# Fitting a minibinder to an acidic site on a QlrG family phage protein

A surface crowded with carboxylates poses a chemical problem: charged groups are well solvated, and a binder that covers them must replace what water provided. The target here, a QlrG family phage protein from Clostridium perfringens, presented such a surface, with aspartates and glutamates lying among leucines and aromatic residues.

Target sequence: MSLEELKKYLCIDCDEDDDLLLGLLEAAEEYLTNAGVKKDYRKKLYSLAVKLLVKNWYDDEESISIGNKNDKAQFALNSIITQLKYCGDNNV

Starting design: SSLAKDIEKLRELVEEAKRKYKEDPEAFDEEELRKLRRRLRAMVRMSHNDPEMFELLKRYAKKLEEEEFESPEEKLKVILKAIEEAKKI

In silico complex, binder last:
Amino acid sequence: MSLEELKKYLCIDCDEDDDLLLGLLEAAEEYLTNAGVKKDYRKKLYSLAVKLLVKNWYDDEESISIGNKNDKAQFALNSIITQLKYCGDNNV
Amino acid sequence: SSLAKDIEKLRELVEEAKRKYKEDPEAFDEEELRKLRRRLRAMVRMSHNDPEMFELLKRYAKKLEEEEFESPEEKLKVILKAIEEAKKI
Repeated sequence: MSLEELKKYLCIDCDEDDDLLLGLLEAAEEYLTNAGVKKDYRKKLYSLAVKLLVKNWYDDEESISIGNKNDKAQFALNSIITQLKYCGDNNV
Repeated sequence: SSLAKDIEKLRELVEEAKRKYKEDPEAFDEEELRKLRRRLRAMVRMSHNDPEMFELLKRYAKKLEEEEFESPEEKLKVILKAIEEAKKI
């Protein structure tokens, strides 16, 4: 995923946090790998999972003390991860 | 170690914020602190494969979220202390 695509999803128009966004993008890909999801940007659902992770971590919506306050976003992310784990082997 | 550039960038931004606060405390924009807190929180996420760094940065991010501070300068000092400790890892 390009930085421009990520910034478009996040509605960011400046370059101030480009370094931070690239770091979070890499961290999101590692997070998904550690969760058993293989990196595969051919799947739109994988691209969405990465975008949702970066959005949650970059925005002030997530509290470090009490986790993610946006229960709907966290529930959607967990559902996406589960689908990516079980549907990843449709191609041989 | 992969965070070394991120740590140094945060230090530079905090020192600039401290200088602005000292020059004109009443004109200090709280958005400066929000941006610095955002960077610290992001670094917690970027450090998840380094347990010692993760717990250190998480502890300081929680402190900034949960505690009451008398001034922006006190919050900036907490962030600088996080940076000092992170450089030792």

The 89-residue binder met this site mainly through its second helix, helped by the following loop and third helix. Each round applied several swaps to the working design, the best one so far. All structures and binding outcomes below were computed, and none was measured.

## Round 1

Carrying Ser2→Glu/Met46→Lys, the binder was predicted to be far weaker than the working design. Ser2 had made no lasting contact, while Met46 had rested against the target's Gly23 and Leu24. The variant could not be placed reliably, but putting a charge on that nonpolar patch was a plausible cost. Neither swap was kept.

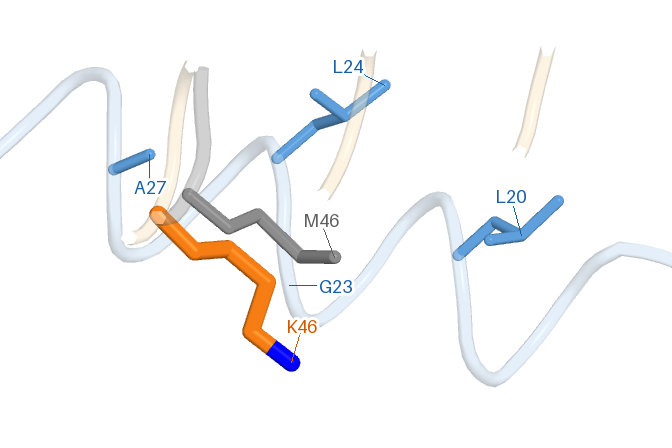
Met46→Lys near the target's Leu20, Gly23, Leu24 and Ala27, with the old side chain gray, the new one orange and target residues blue. Only one of the repeated predictions is pictured each time, with dashes for its possible hydrogen bonds; some don't hold up in repeat predictions, and the text doesn't count them.

## Round 2

The prediction for Lys35→Glu/Ala42→Thr was that binding fell steeply. Lys35 had formed a salt bridge with the target's Glu16, whereas glutamate sat near the like charge of Asp17. Ala42 had touched the target's Leu20 and Leu24; threonine retained only Leu24. The binder shifted, suggesting repulsion, a poorer fit or both, and the pair was discarded.

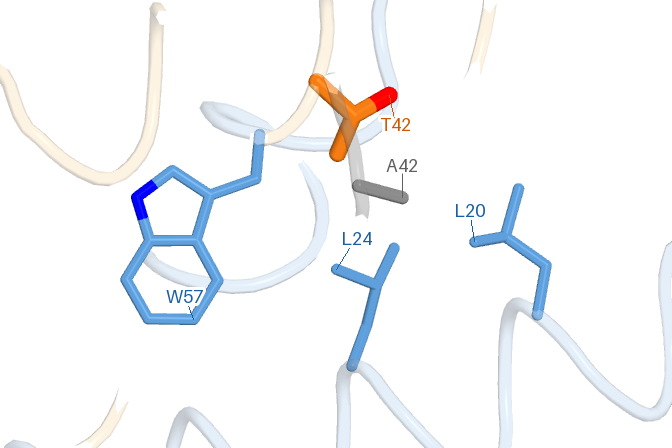
Ala42→Thr beside the target's Leu20, Leu24 and Trp57.

## Round 3

The Arg34→Leu/Lys58→Arg/Glu65→Gln variant was expected to bind more weakly than the working design. Leu34 lost arginine's salt bridge to the target's Asp60, and position 58 gave up a marginal contact. Gln65 lay against the target's Ile64 but lacked glutamate's hydrogen bonds along Ser63 to Ser65. Either polar loss could have mattered, and the swaps were dropped.

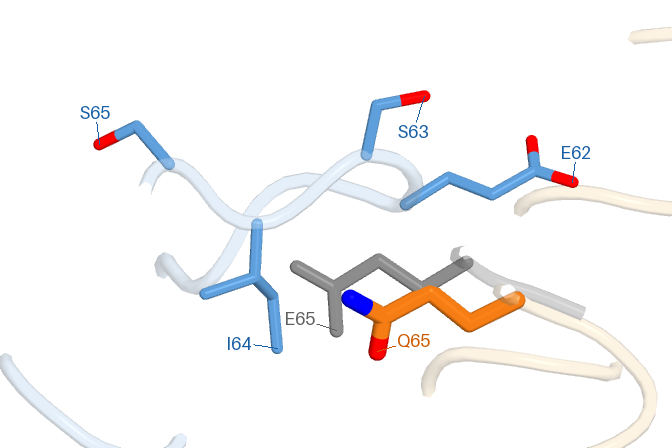
Glu65→Gln beside the target's Glu62, Ser63, Ile64 and Ser65.

## Round 4

With Lys35→Tyr/Ala42→Ile/Lys62→His, the binder was predicted to be about as strong as the working design. Tyr35 traded the salt bridge to the target's Glu16 for a hydrogen bond and packing with Asp17. Ile42 kept both target leucines and reached Tyr58, while position 62 stayed peripheral. The binder shifted, breaking the salt bridges from its Arg34 to Asp60 and its Arg39 to Asp17. Gains and losses apparently balanced, and the working design stood.

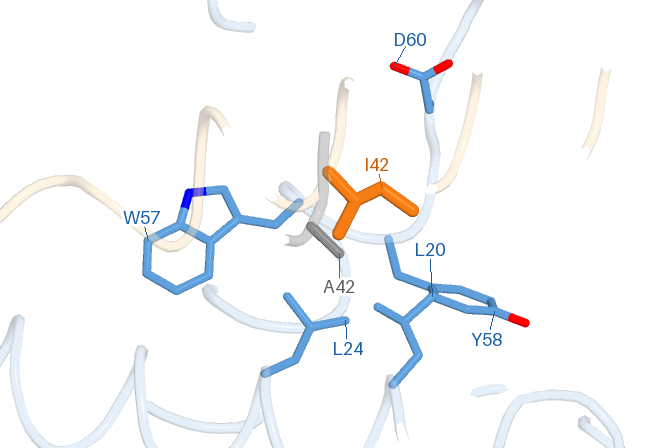
Ala42→Ile among the target's Leu20, Leu24, Trp57, Tyr58 and Asp60.

## Round 5

For Ala42→Glu/Arg45→Lys, computed binding dropped sharply. Glu42 brought a carboxylate against the target's Leu20 and lost Leu24. Lys45 still touched the target's Trp57 and found backbone hydrogen bonds, but lacked arginine's salt bridge to Glu62. The binder settled differently, perhaps because an acid was ill suited to the leucine patch. Both swaps were set aside.

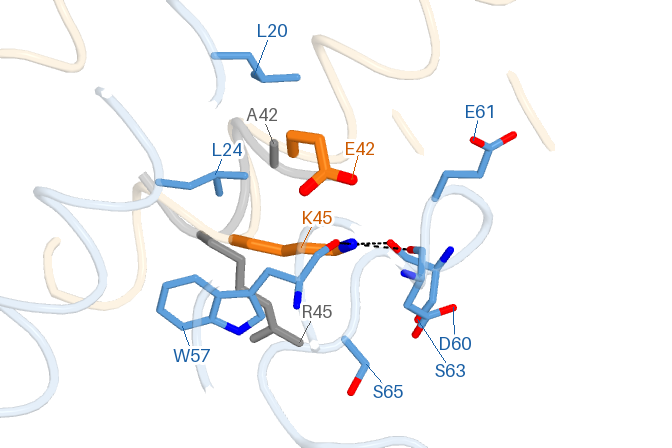
Arg45→Lys and Ala42→Glu near the target's Leu20, Leu24, Trp57 and Asp60.

## Round 6

One would have expected Arg39→Pro/Ala42→Leu to bind far less tightly than the working design. Arg39 had paired with the target's Asp17 and Asp19 and, like Ala42, touched Leu20. No dependable complex emerged. Proline lacks a backbone amide hydrogen and may have distorted the second helix, while leucine added bulk one turn away. The pair was not retained.

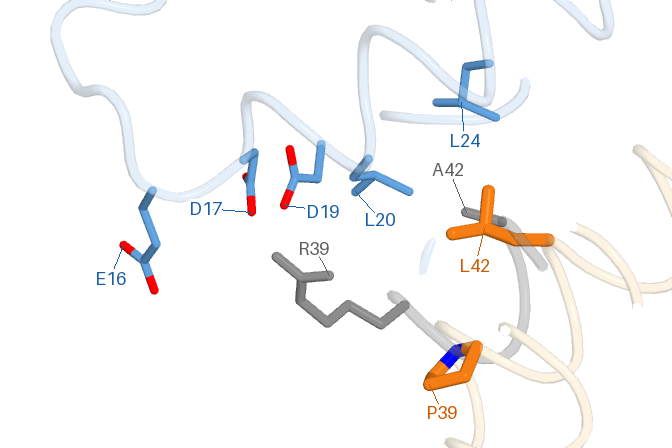
Ala42→Leu and Arg39→Pro near the target's Asp17, Asp19, Leu20 and Leu24.

## Round 7

Carrying Ala61→Arg/Lys62→Leu/Glu65→Trp, the design was modelled as a much weaker binder. In the third helix, Ala61 and Lys62 had only grazed the target around Ile64, where Glu65 had made hydrogen bonds. Arginine and tryptophan may have crowded this edge, although the variant's position was too uncertain to tell. All three swaps were dropped.

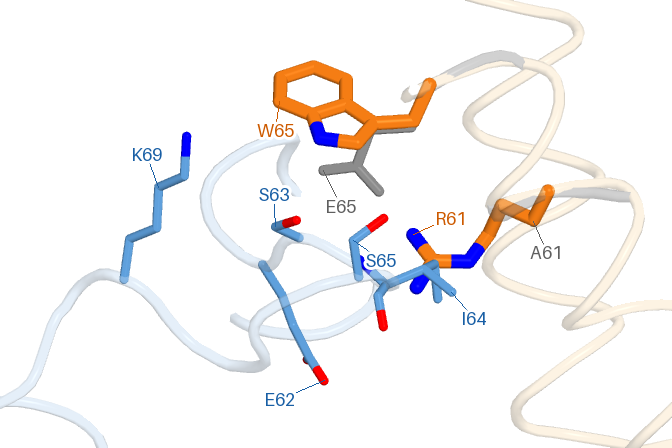
Glu65→Trp and Ala61→Arg near the target's Glu62 to Ser65 and Lys69, with the variant laid onto the earlier design's pose.

## Round 8

The forecast for Lys35→Glu/Ala61→Leu was a large fall in binding. No trustworthy arrangement was found, leaving the effect of enlarging Ala61 near the target's Ile64 unclear. As in round 2, however, an acid had replaced the partner of the target's Glu16, which again suggested charge repulsion. The working design was unchanged.

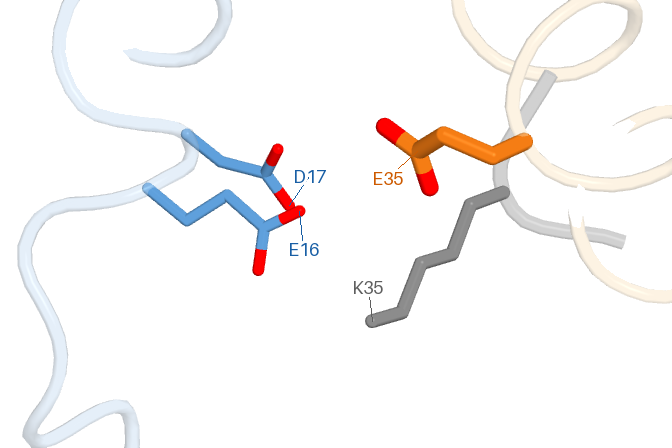
Lys35→Glu beside the target's Glu16 and Asp17.

## Round 9

The Arg39→Met/Arg41→Leu/Glu66→Val variant was expected to hold the target far more weakly. Arg39 had engaged the target's Asp17 and Asp19, Arg41 its Asp60, and Glu66 its Ser65. Nonpolar replacements could supply none of those salt bridges or hydrogen bonds, and their combined loss may explain why no convincing complex formed. None was kept.

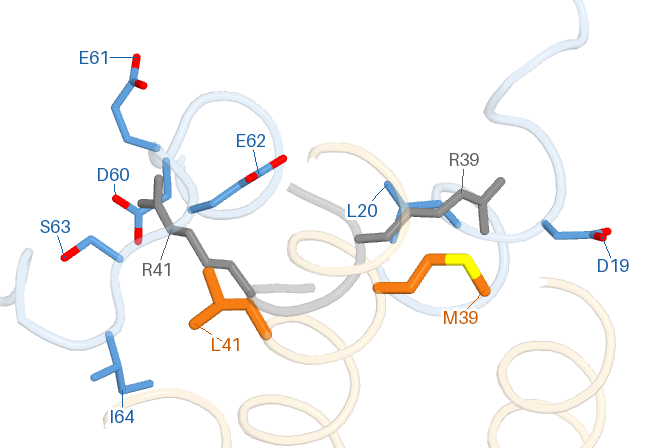
Arg41→Leu and Arg39→Met near the target's Asp19, Leu20, Asp60 and Ile64.

## Round 10

With Arg34→Leu/Arg45→Lys, the binder was predicted to be much weaker than the working design. Leu34 again lost the target's Asp60, as did the binder's Arg41 salt bridge. Lys45 stayed against the target's Trp57 but no longer paired with Glu62. Since lysine preserved the charge, arginine's reach and flat guanidinium group may have mattered, though the swap was never tested alone. Both were discarded.

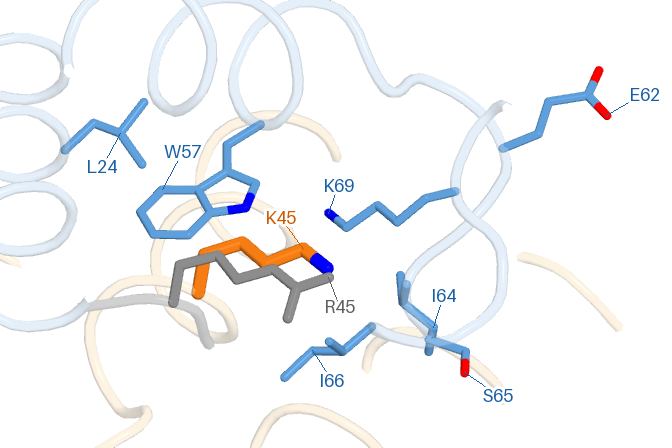
Arg45→Lys near the target's Leu24, Trp57, Glu62 and Ile64.

## Round 11

For Arg34→Asn/Arg39→Gln, modelled binding was down by a wide margin. The arginines had formed salt bridges on opposite sides of the site, to the target's Asp60 and to its Asp17 and Asp19. Shorter, neutral amides probably could not replace both attachments together, although the variant had no reliable placement to inspect. The working design remained.

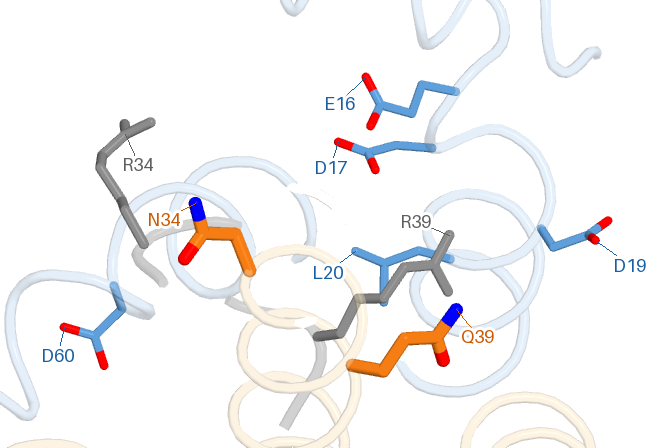
Arg39→Gln and Arg34→Asn near the target's Asp17, Asp19, Leu20 and Asp60.

## Round 12

One would have expected Arg34→Tyr/Arg41→Ile to bind less tightly than the working design. Tyr34 hydrogen-bonded to the target's Glu61, and Ile41 preserved packing against Ile64. Neither replaced the arginines' salt bridges to the target's Asp60, so the new contacts seemed only partial compensation. The swaps were not adopted.

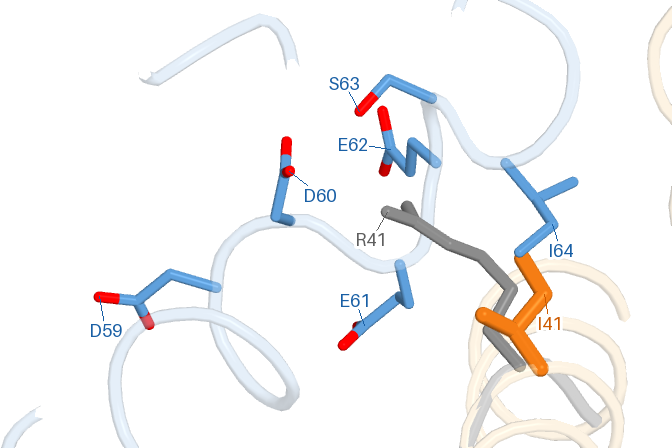
Arg41→Ile beside the target's Asp59 to Ile64 stretch.

## Round 13

Carrying Asp6→Asn/His48→Gln, the binder was predicted to be stronger than the working design. In the first helix, Asp6 had faced the like charge of the target's Asp19; asparagine instead hydrogen-bonded to that residue's backbone. In the loop, His48 had rested on the target's Ala27 and Glu30, whereas glutamine bonded to the Ala27 backbone and touched Tyr31. The binder's Ser2 also gained a hydrogen bond to the target's Glu26. Relieved repulsion and backbone bonding were both plausible contributors, and this variant became the working design.

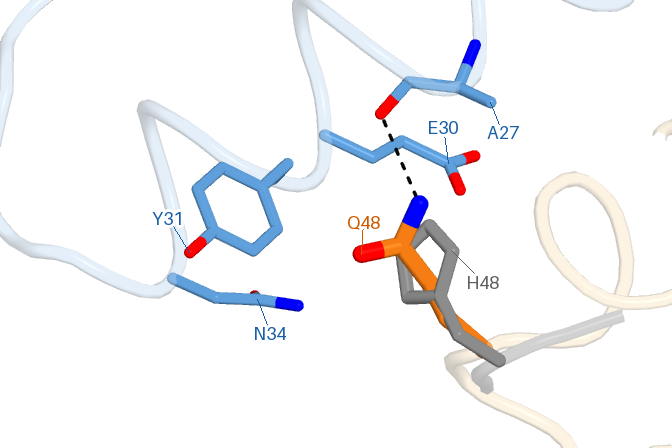
His48→Gln among the target's Ala27, Glu30, Tyr31 and Asn34.

## Round 14

The prediction for Lys9→Glu/Arg41→Gln was a steep decline in binding. Lys9 had brushed the target's Asp19, and glutamate made no lasting contact. Arg41 had bonded to the target's Asp60 backbone and lain against Ile64; glutamine merely skimmed Glu61 and Glu62. The binder moved, and its Asn6 lost the bond to Asp19. Added negative charge and a lost anchor could both have contributed. Neither swap was kept.

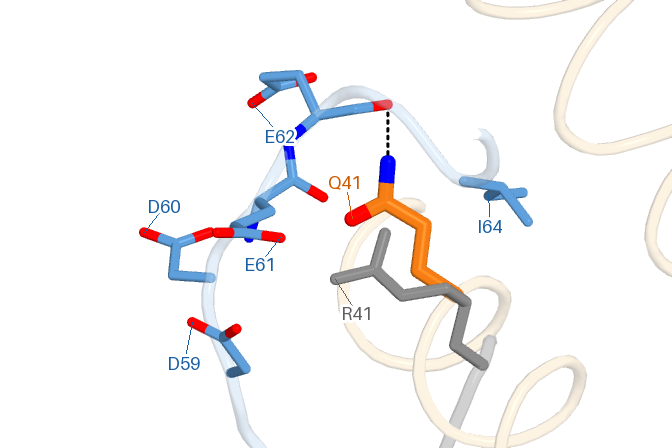
Arg41→Gln near the target's Asp59, Asp60, Glu61, Glu62 and Ile64.

## Round 15

The Arg39→His/Lys62→Met/Glu65→Leu variant was expected to bind more tightly than the working design. His39 kept contact with the target's Leu20 but surrendered arginine's salt bridges to Asp17 and Asp19, while the binder's Lys5 took up Asp19. Met62 extended lysine's packing on the target's Ile64 to Ser65. Leu65 lay against the target's Glu62, replacing an acid that by then only rested on Ser63. Better packing and less negative charge may have outweighed the lost salt bridges, though no swap could be credited alone. All three were carried forward.

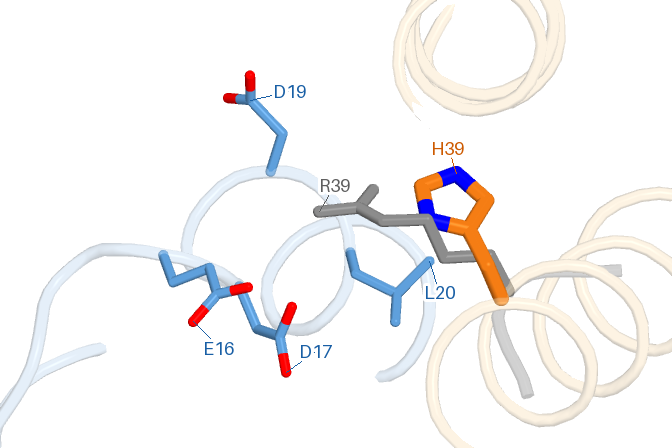
Arg39→His beside the target's Glu16, Asp17, Asp19 and Leu20.

## Round 16

With Ser2→Met/Ala42→Leu, the binder was predicted to be far weaker than the working design. Met2 exchanged serine's hydrogen bond to the target's Glu26 for packing on Asp19, Leu22 and Gly23. Leu42 reached the target's Tyr58 but lost Leu24, and salt bridges from the binder's Lys35 and Arg37 disappeared. Since isoleucine had been tolerated in round 4, any difficulty at position 42 probably involved shape more than size. The pair was dropped.

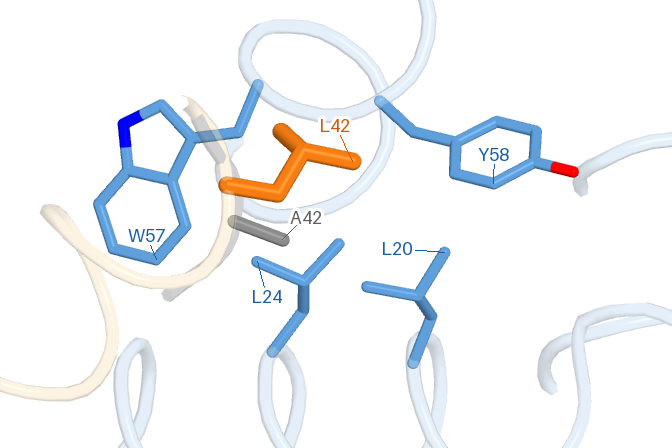
Ala42→Leu among the target's Leu20, Leu24, Trp57 and Tyr58.

## The final design and what the target favored

The best design came from round 15 and carried Asp6→Asn/Arg39→His/His48→Gln/Lys62→Met/Glu65→Leu. It was predicted to bind far better than the start, with a confidently modelled interface.

Final sequence: SSLAKNIEKLRELVEEAKRKYKEDPEAFDEEELRKLRRHLRAMVRMSQNDPEMFELLKRYAMKLLEEEFESPEEKLKVILKAIEEAKKI

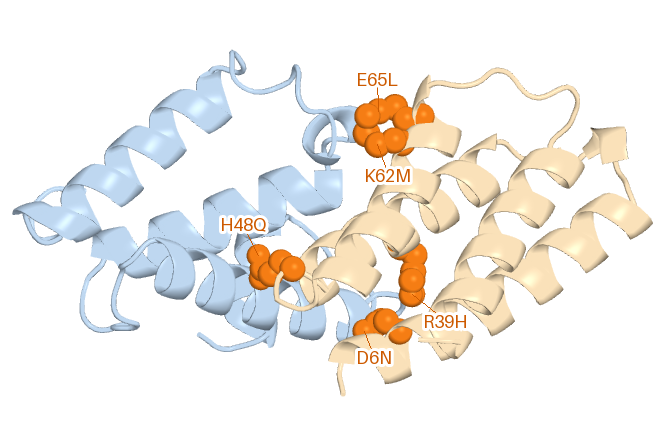
The whole final complex, with the target pale blue, the binder pale orange and side chains that differ from the start as orange spheres.

The predictions favored a nonpolar center bordered by basic and neutral polar groups, although every swap was judged in combination. On the binder, Ala42 and Met46 covered the target's Leu20, Gly23 and Leu24, with isoleucine an apparent alternative at 42. Arg38, Arg41 and Arg45 supplied both packing and hydrogen bonds around the target's Trp57, Tyr58 and Asp60, and every variant replacing Arg41 or Arg45 fared worse. So did those replacing Arg34, although it made no lasting contact in the final model.

Around the rim, the models favored binder lysines at 5 and 35 and arginine at 37, facing the target's Asp19, Glu16 and Glu61 respectively. Neutral amides at binder positions 6 and 48 bonded to the target's backbone, and Ser2 to its Glu26. His39, Met62 and Leu65 together offered packing in place of charge, showing that a salt bridge could be given up when other contacts changed with it.

The predictions argued against acids at binder positions 6 and 35, charges at 42 and 46, leucine at 42, proline within the second helix, and stripping several arginines from the face that met the target.